User: The target is a glutathione S-transferase N-terminal domain-containing protein from Hyphomicrobiales.

Target sequence: MSDTVFKPSVYLLHGCPFCMKLRLFLLEAKLIDQVDILLVKSDSDELRHVKEKLAVYLPKVGFPTVELTPGQYMAESDDIIAWFAEGAGIDIETLPTFQDFASGIFNRHLGLYRENMQLKQQTT

Starting minibinder: NQPDDRQDFKNPAVRKEMMREAEKDPEGAEAARINRRAKGGEAFAALLRIAQVYLRMLRRRAQ

Co-folded model of the target and the binder:
Amino acid sequence: MSDTVFKPSVYLLHGCPFCMKLRLFLLEAKLIDQVDILLVKSDSDELRHVKEKLAVYLPKVGFPTVELTPGQYMAESDDIIAWFAEGAGIDIETLPTFQDFASGIFNRHLGLYRENMQLKQQTT
Amino acid sequence: NQPDDRQDFKNPAVRKEMMREAEKDPEGAEAARINRRAKGGEAFAALLRIAQVYLRMLRRRAQ
């Protein structure tokens, strides 16, 4: 056991479905204790400061984002999940709560979001 | 994609290189053995150790 081992930092935005997808995966896969979670609220000073910090390392700041090792960042929820699952020897198809969210509630949310955007375009 | 938008650890070729190069170091070789043998948190911790070893090797070569 080394006290100097860097623990990954996971940057999450409150209310973001992509962030919840990653968070549910980490909880169900029992990996949540292997990372440090930084959950920020929308429209906050903390969000502004986090974006400024991440912009030093990323051409496009988005959430979720993980710092795997100092200075090495990975974005996009599905890519982060795949990297963690592969590394941990976890088959995500065996995680029923994660699958119900990802293929159910999350997909329904995206569908409603897209429909709302289409309706807004029709009301110029 | 933009050329500068590449994400190194997302790229399968970079991950393959990472695993291969880290095994050349005794610490990385041990971590690779653990990563292949273990599941869950232990395997994940081993993967992080592999990544740390690889980045140390890259920094030494860049000096």

Model: All structures and binding outcomes discussed here are computed, not measured.

User: What does tryptophan in place of Arg15 do in the binder's first helix?

Model: The starting design has no reliable placement on the target, so Arg15 has no assignable partners. The mutation ranks worse. The placement stays uncertain, leaving no contacts to explain why.

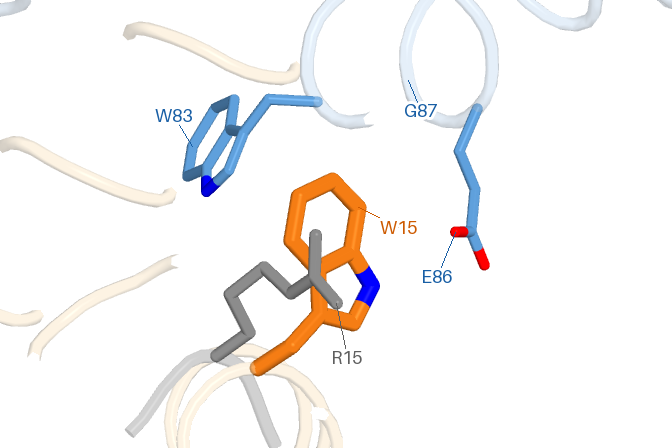
Tryptophan (orange) in place of binder Arg15 (gray), with target Trp83, Glu86 and Gly87 in blue. Here and below, any dashes link polar atoms that lie close in one sampled model; the text goes by what most predictions agree on, which may be fewer bonds.

User: And arginine in place of Lys10, in a binder loop?

Model: Lys10's partners are likewise unknown. The swap is predicted to be harmless, with no real gain. It preserves the positive charge and leaves the docking unresolved.

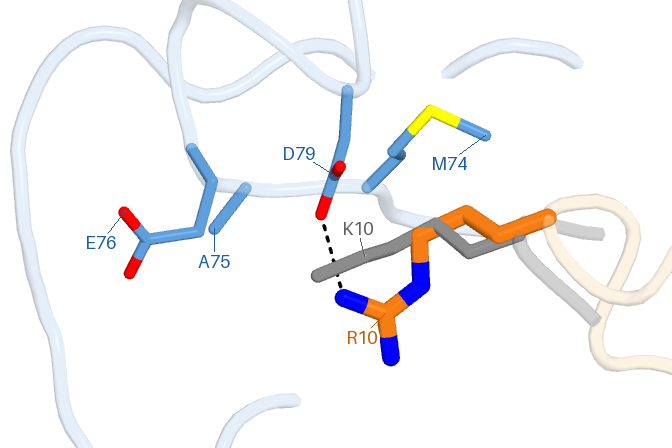
Arginine in place of binder Lys10, with target Met74, Ala75, Glu76 and Asp79.

User: How about alanine in place of the binder's Gly40?

Model: This loop glycine has no dependable contacts in the starting model. Alanine is predicted to be damaging, and the binder remains unsettled. The loop may need a backbone shape that glycine adopts more easily.

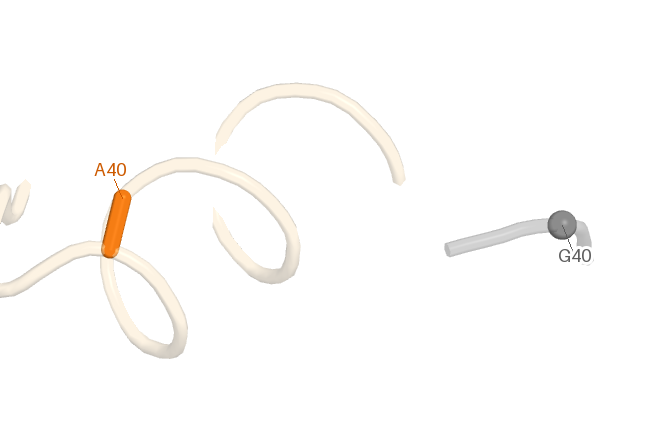
Alanine in place of binder Gly40, with the old binder overlaid on the new pose and no target residue near enough to draw.

User: What about tryptophan in place of Phe44, in the binder's third helix?

Model: What Phe44 touches is unclear at this stage. The design ranks about the same, so the start remains the running best. The larger ring brings no trustworthy docking position.

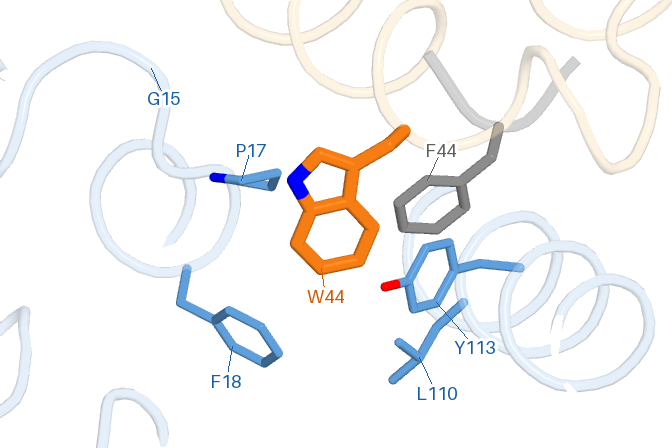
Tryptophan in place of binder Phe44, with the old binder overlaid on the new pose and target Pro17, Phe18 and Tyr113 shown.

User: What happens with valine in place of the binder's Gln7?

Model: Gln7 lies in a loop, also without assignable partners. Valine is predicted to be advantageous, and this design becomes the running best. The binder now has a defined position, with a backbone hydrogen bond from its Val7 to target Gln72. Since that bond uses the main chain, the branched side chain may help by restricting the loop's shape.

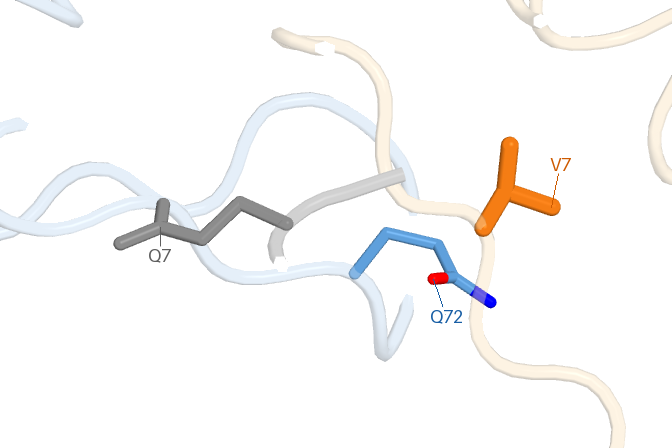
Valine in place of binder Gln7, with the old binder overlaid on the new pose beside target Gln72.

User: Keeping Val7, what does tyrosine in place of the binder's Arg15 do?

Model: Arg15 now rests against target Glu86 and forms a salt bridge with it. Tyrosine ranks far worse. The binder no longer docks convincingly, plausibly because a neutral ring cannot replace the charge pairing.

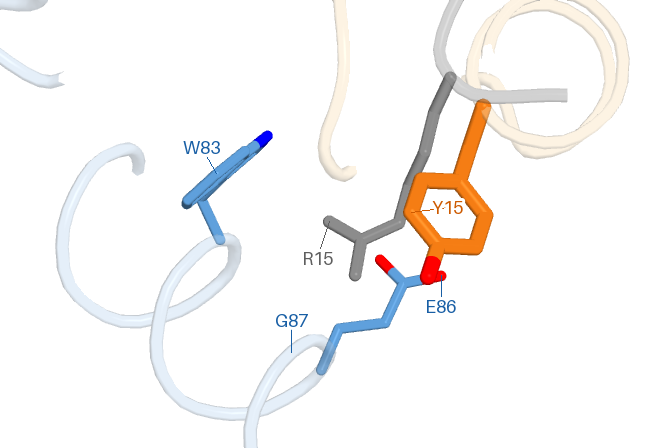
Tyrosine in place of binder Arg15, superimposed on the earlier pose with target Trp83, Glu86 and Gly87.

User: And alanine in place of that same Arg15?

Model: The starting point is again the salt bridge to target Glu86. Alanine is predicted to be very harmful, and the placement becomes uncertain. With both small and aromatic replacements faring poorly, arginine's charge and reach probably matter more than bulk.

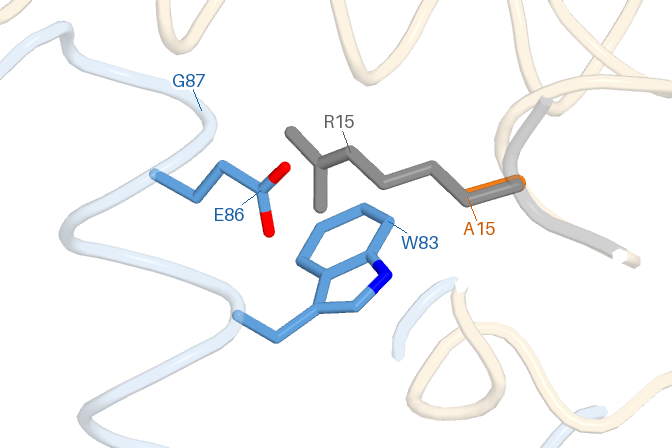
Alanine in place of binder Arg15, superimposed on the earlier pose with target Trp83, Glu86 and Gly87.

User: What about tyrosine in place of Leu47, in the binder's third helix?

Model: Leu47 lies against Trp83 and Gly87 on a target helix. Tyrosine ranks far better and joins the running best. It keeps both contacts and adds a hydrogen bond to target Glu86, so a ring tipped with a hydroxyl seems to suit this partly polar surface. Elsewhere, binder Arg6 gains contact with target Tyr57 and binder Phe44 with target Gly87, while binder Phe9 loses a backbone hydrogen bond to target Trp83.

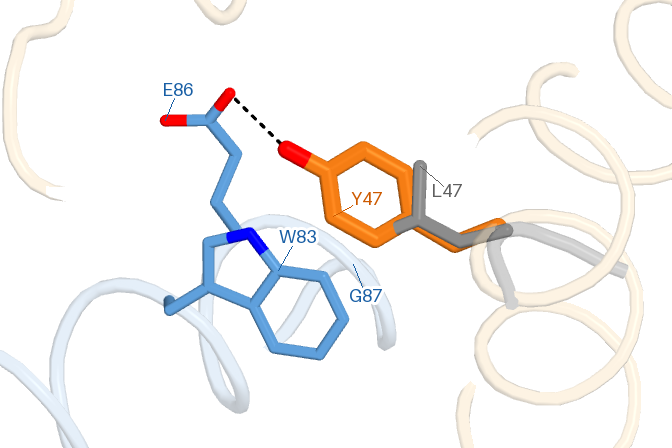
Tyrosine in place of binder Leu47, with target Trp83, Glu86 and Gly87.

User: How does leucine in place of the binder's Lys10 fare?

Model: Lys10 sits against target Met74 and Asp79. The mutation is predicted to be damaging. Leucine touches the same residues, so packing alone does not explain it, but a positive side chain is probably a better neighbor for the acidic aspartate.

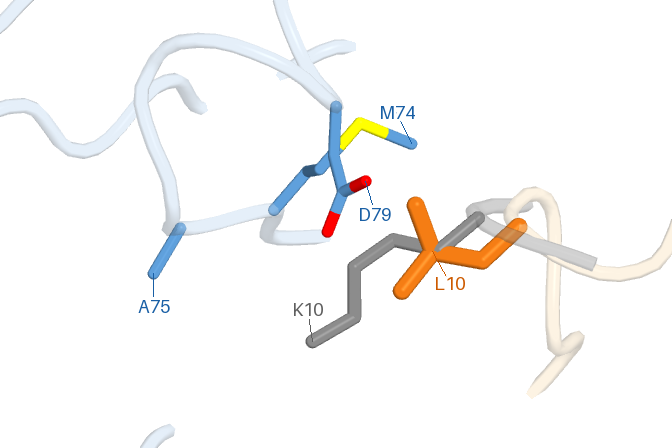
Leucine in place of binder Lys10, with target Met74, Ala75 and Asp79.

User: And methionine in place of Phe9, in the same binder loop?

Model: Phe9 nestles against target Leu68, Gln72 and Trp83. Methionine is predicted to be tolerated, but is not carried forward. It retains only the Leu68 contact, and binder Arg6 loses its packing and hydrogen bond with target Tyr57. The ranking does not reflect these losses.

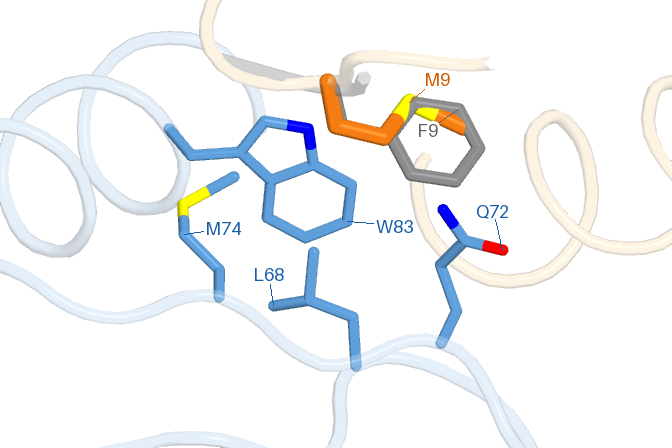
Methionine in place of binder Phe9, with target Leu68, Gln72, Met74 and Trp83.

User: What does tyrosine in place of the binder's Arg6 do?

Model: This loop arginine leans on target Tyr57 and hydrogen-bonds to its backbone. The ranking is essentially unchanged, so the running best stands. Tyrosine only grazes target Gln72 and Tyr73, while binder Pro3 takes up contact with target Tyr57, perhaps compensating.

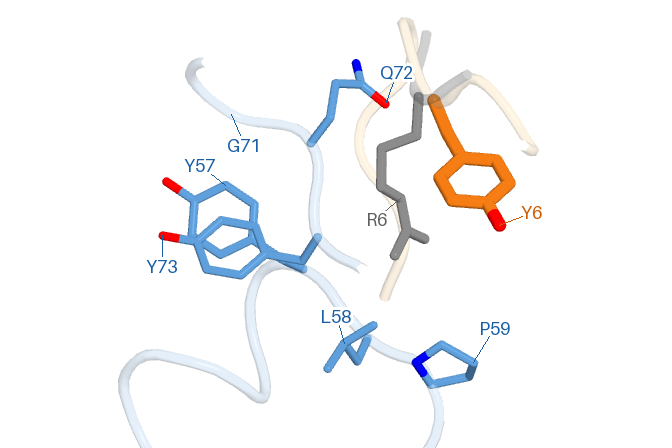
Tyrosine in place of binder Arg6, with target Tyr57, Gln72 and Tyr73.

User: How about threonine in place of Leu48, in the binder's third helix?

Model: Leu48 touches target Pro8 and Trp83. Threonine is predicted to be helpful and enters the running best alongside Val7 and Tyr47. It meets target Phe6 instead, while binder Met18 and Ala51 reach target Trp83 and binder Gln52 reaches target Thr69. The smaller side chain may let the surrounding helices settle against the target.

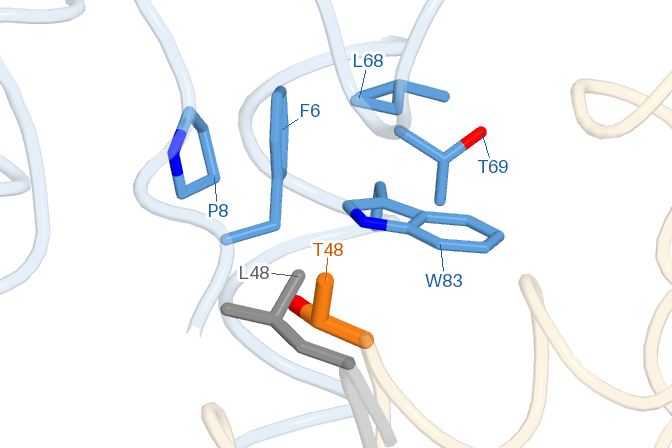
Threonine in place of binder Leu48, with target Phe6, Pro8, Thr69 and Trp83.

User: What about alanine in place of the binder's Asp5?

Model: Asp5, in a loop, just brushes target Gln72. Its replacement is predicted to be harmless and leaves the running best unchanged. Alanine makes no consistent target contact, suggesting that this side chain contributes little.

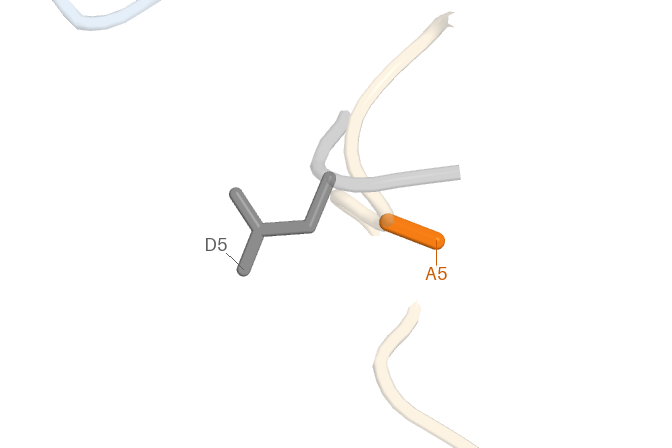
Alanine in place of binder Asp5, with no target residue close enough to show.

User: And leucine in place of the binder's Phe44?

Model: Phe44 now fits among target Pro8, Gln34, Trp83, Phe84, Gly87 and Ala88, with a hydrogen bond between its backbone and Gly87's. Leucine ranks about level and is not adopted. It keeps that bond, still touches target Phe84, Gly87 and Ala88, and adds target Leu31. The patch apparently accepts different hydrophobic shapes.

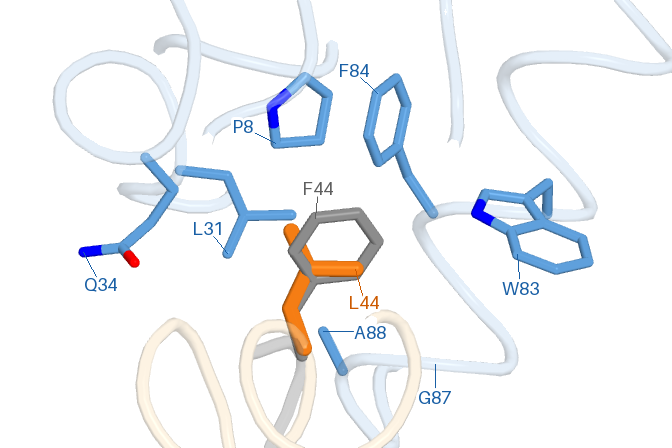
Leucine in place of binder Phe44, with target Leu31, Trp83, Phe84, Gly87 and Ala88.

User: What happens with leucine in place of the binder's Tyr47?

Model: Tyr47 covers target Trp83, Glu86 and Gly87 and hydrogen-bonds to Glu86. Going back to leucine is predicted to be highly damaging. No reliable docking remains, although an earlier design docked with leucine here, so the running best may depend especially on tyrosine's ring and hydroxyl.

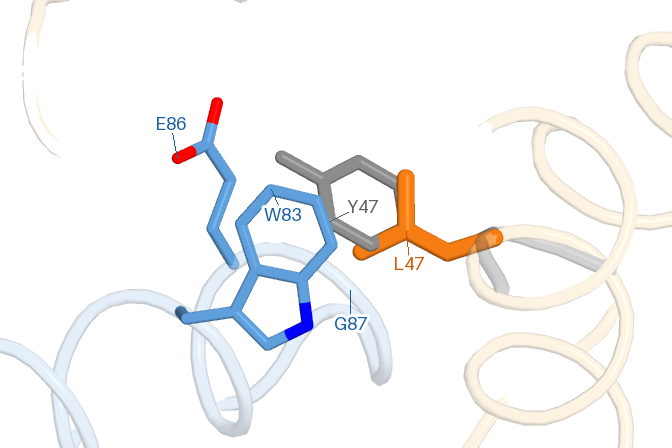
Leucine in place of binder Tyr47, with target Trp83, Glu86 and Gly87.

User: And alanine in place of that Tyr47?

Model: The same packing and hydrogen bond on the target helix are involved. This design ranks far worse. Alanine reaches only target Gly87, and binder Phe44 loses touch with target Trp83. A methyl group seems too small to cover this surface, and it cannot supply the hydrogen bond.

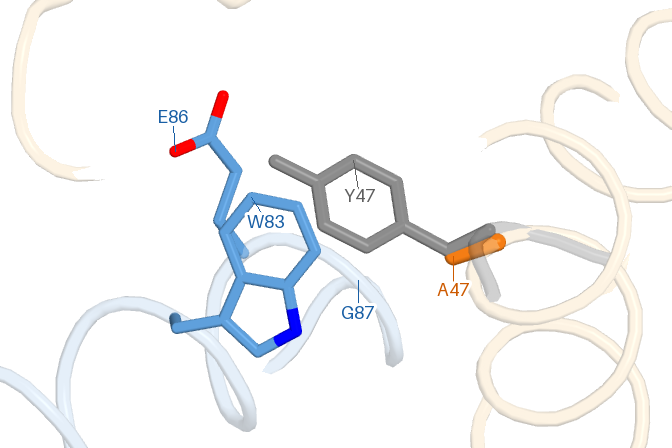
Alanine in place of binder Tyr47, with target Trp83, Glu86 and Gly87.

User: How does tyrosine in place of Arg49 fare, on the same binder helix?

Model: Arg49 makes only glancing contact with target Thr4. The mutation is predicted to be very harmful, and the binder loses its defined position. So faint a contact does not explain that result, though arginine might support the binder's own fold or charge balance.

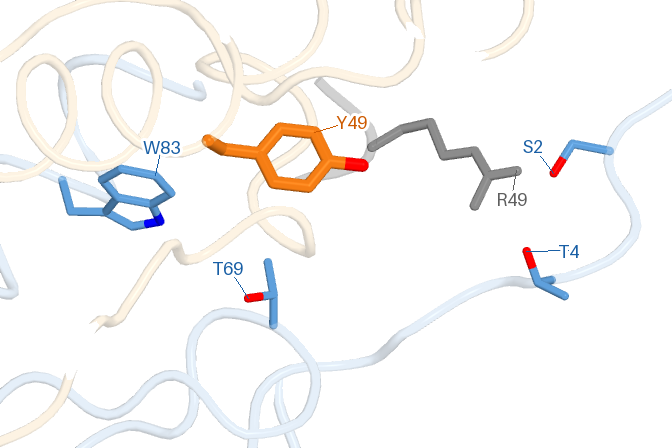
Tyrosine in place of binder Arg49, superimposed on the earlier pose with target Ser2, Thr4, Thr69 and Trp83.

User: What about serine in place of the binder's Leu55?

Model: Leu55, farther along the third helix, rests on target Gln72. Serine is predicted to be tolerated, without displacing the running best. It only skims target Thr69 and Gln72, but other contacts may compensate. Target Gln72 gains a backbone hydrogen bond from binder Asp5 and packing from binder Val7, and binder Lys10 hydrogen-bonds to the backbone of target Ala75.

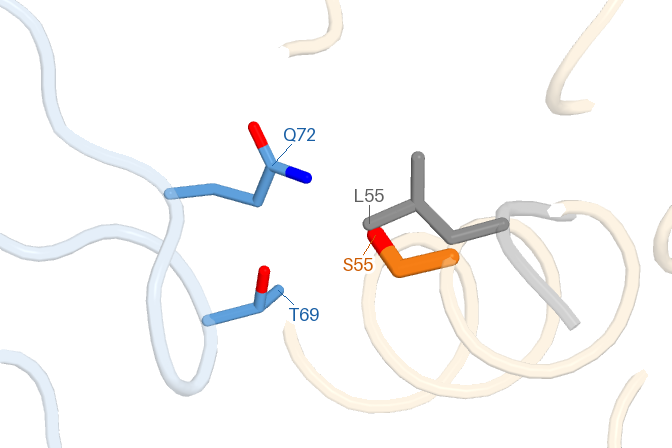
Serine in place of binder Leu55, with target Thr69 and Gln72.

User: And isoleucine in place of the binder's Phe9?

Model: Phe9 still contacts target Leu68, Gln72 and Trp83. Isoleucine ranks worse. It keeps those partners and adds target Met74, so the contacts do not account for the drop. Because methionine is tolerated in an earlier design, branching next to the backbone is a likelier cause than loss of the ring.

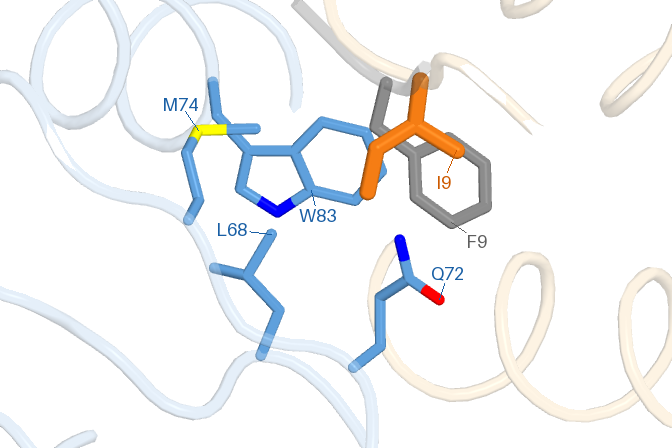
Isoleucine in place of binder Phe9, with target Leu68, Gln72, Met74 and Trp83.

User: Which design ranks best overall?

Model: The binder with valine in place of Gln7, tyrosine in place of Leu47 and threonine in place of Leu48. It ranks far better than the start and has a confidently predicted interface.

Its sequence: NQPDDRVDFKNPAVRKEMMREAEKDPEGAEAARINRRAKGGEAFAAYTRIAQVYLRMLRRRAQ

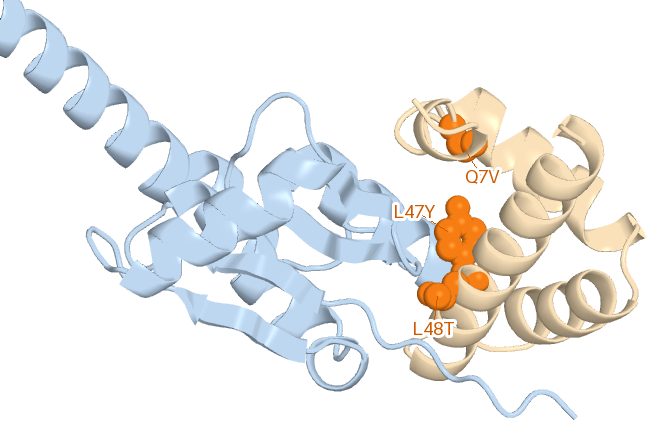
The whole final complex, with the target pale blue, the binder pale orange and its changed side chains Val7, Tyr47 and Thr48 as orange spheres.

User: What does this target want from a binder?

Model: The predictions favor covering the target helix from Trp83 to Ala88 while giving its Glu86 polar partners. On the binder, that means tyrosine at 47 for packing and a hydrogen bond, arginine at 15 for a salt bridge, and a hydrophobic residue such as phenylalanine or leucine at 44. Threonine is favored over leucine at 48, apparently letting neighboring residues close in.

In the binder's loops, they favor valine at 7, phenylalanine or methionine at 9 against target Leu68, and a positive charge at 10, where the final design's lysine forms a salt bridge with target Asp79. Glycine suits position 40, whose backbone hydrogen-bonds to that of target Ala88. Binder positions 5, 6 and 55 look more forgiving.

The predictions argue against leucine or alanine at binder position 47, aromatic residues or alanine at 15, isoleucine at 9, leucine at 10 and alanine at 40. They also disfavor tyrosine at 49, even though the arginine there scarcely reaches the target.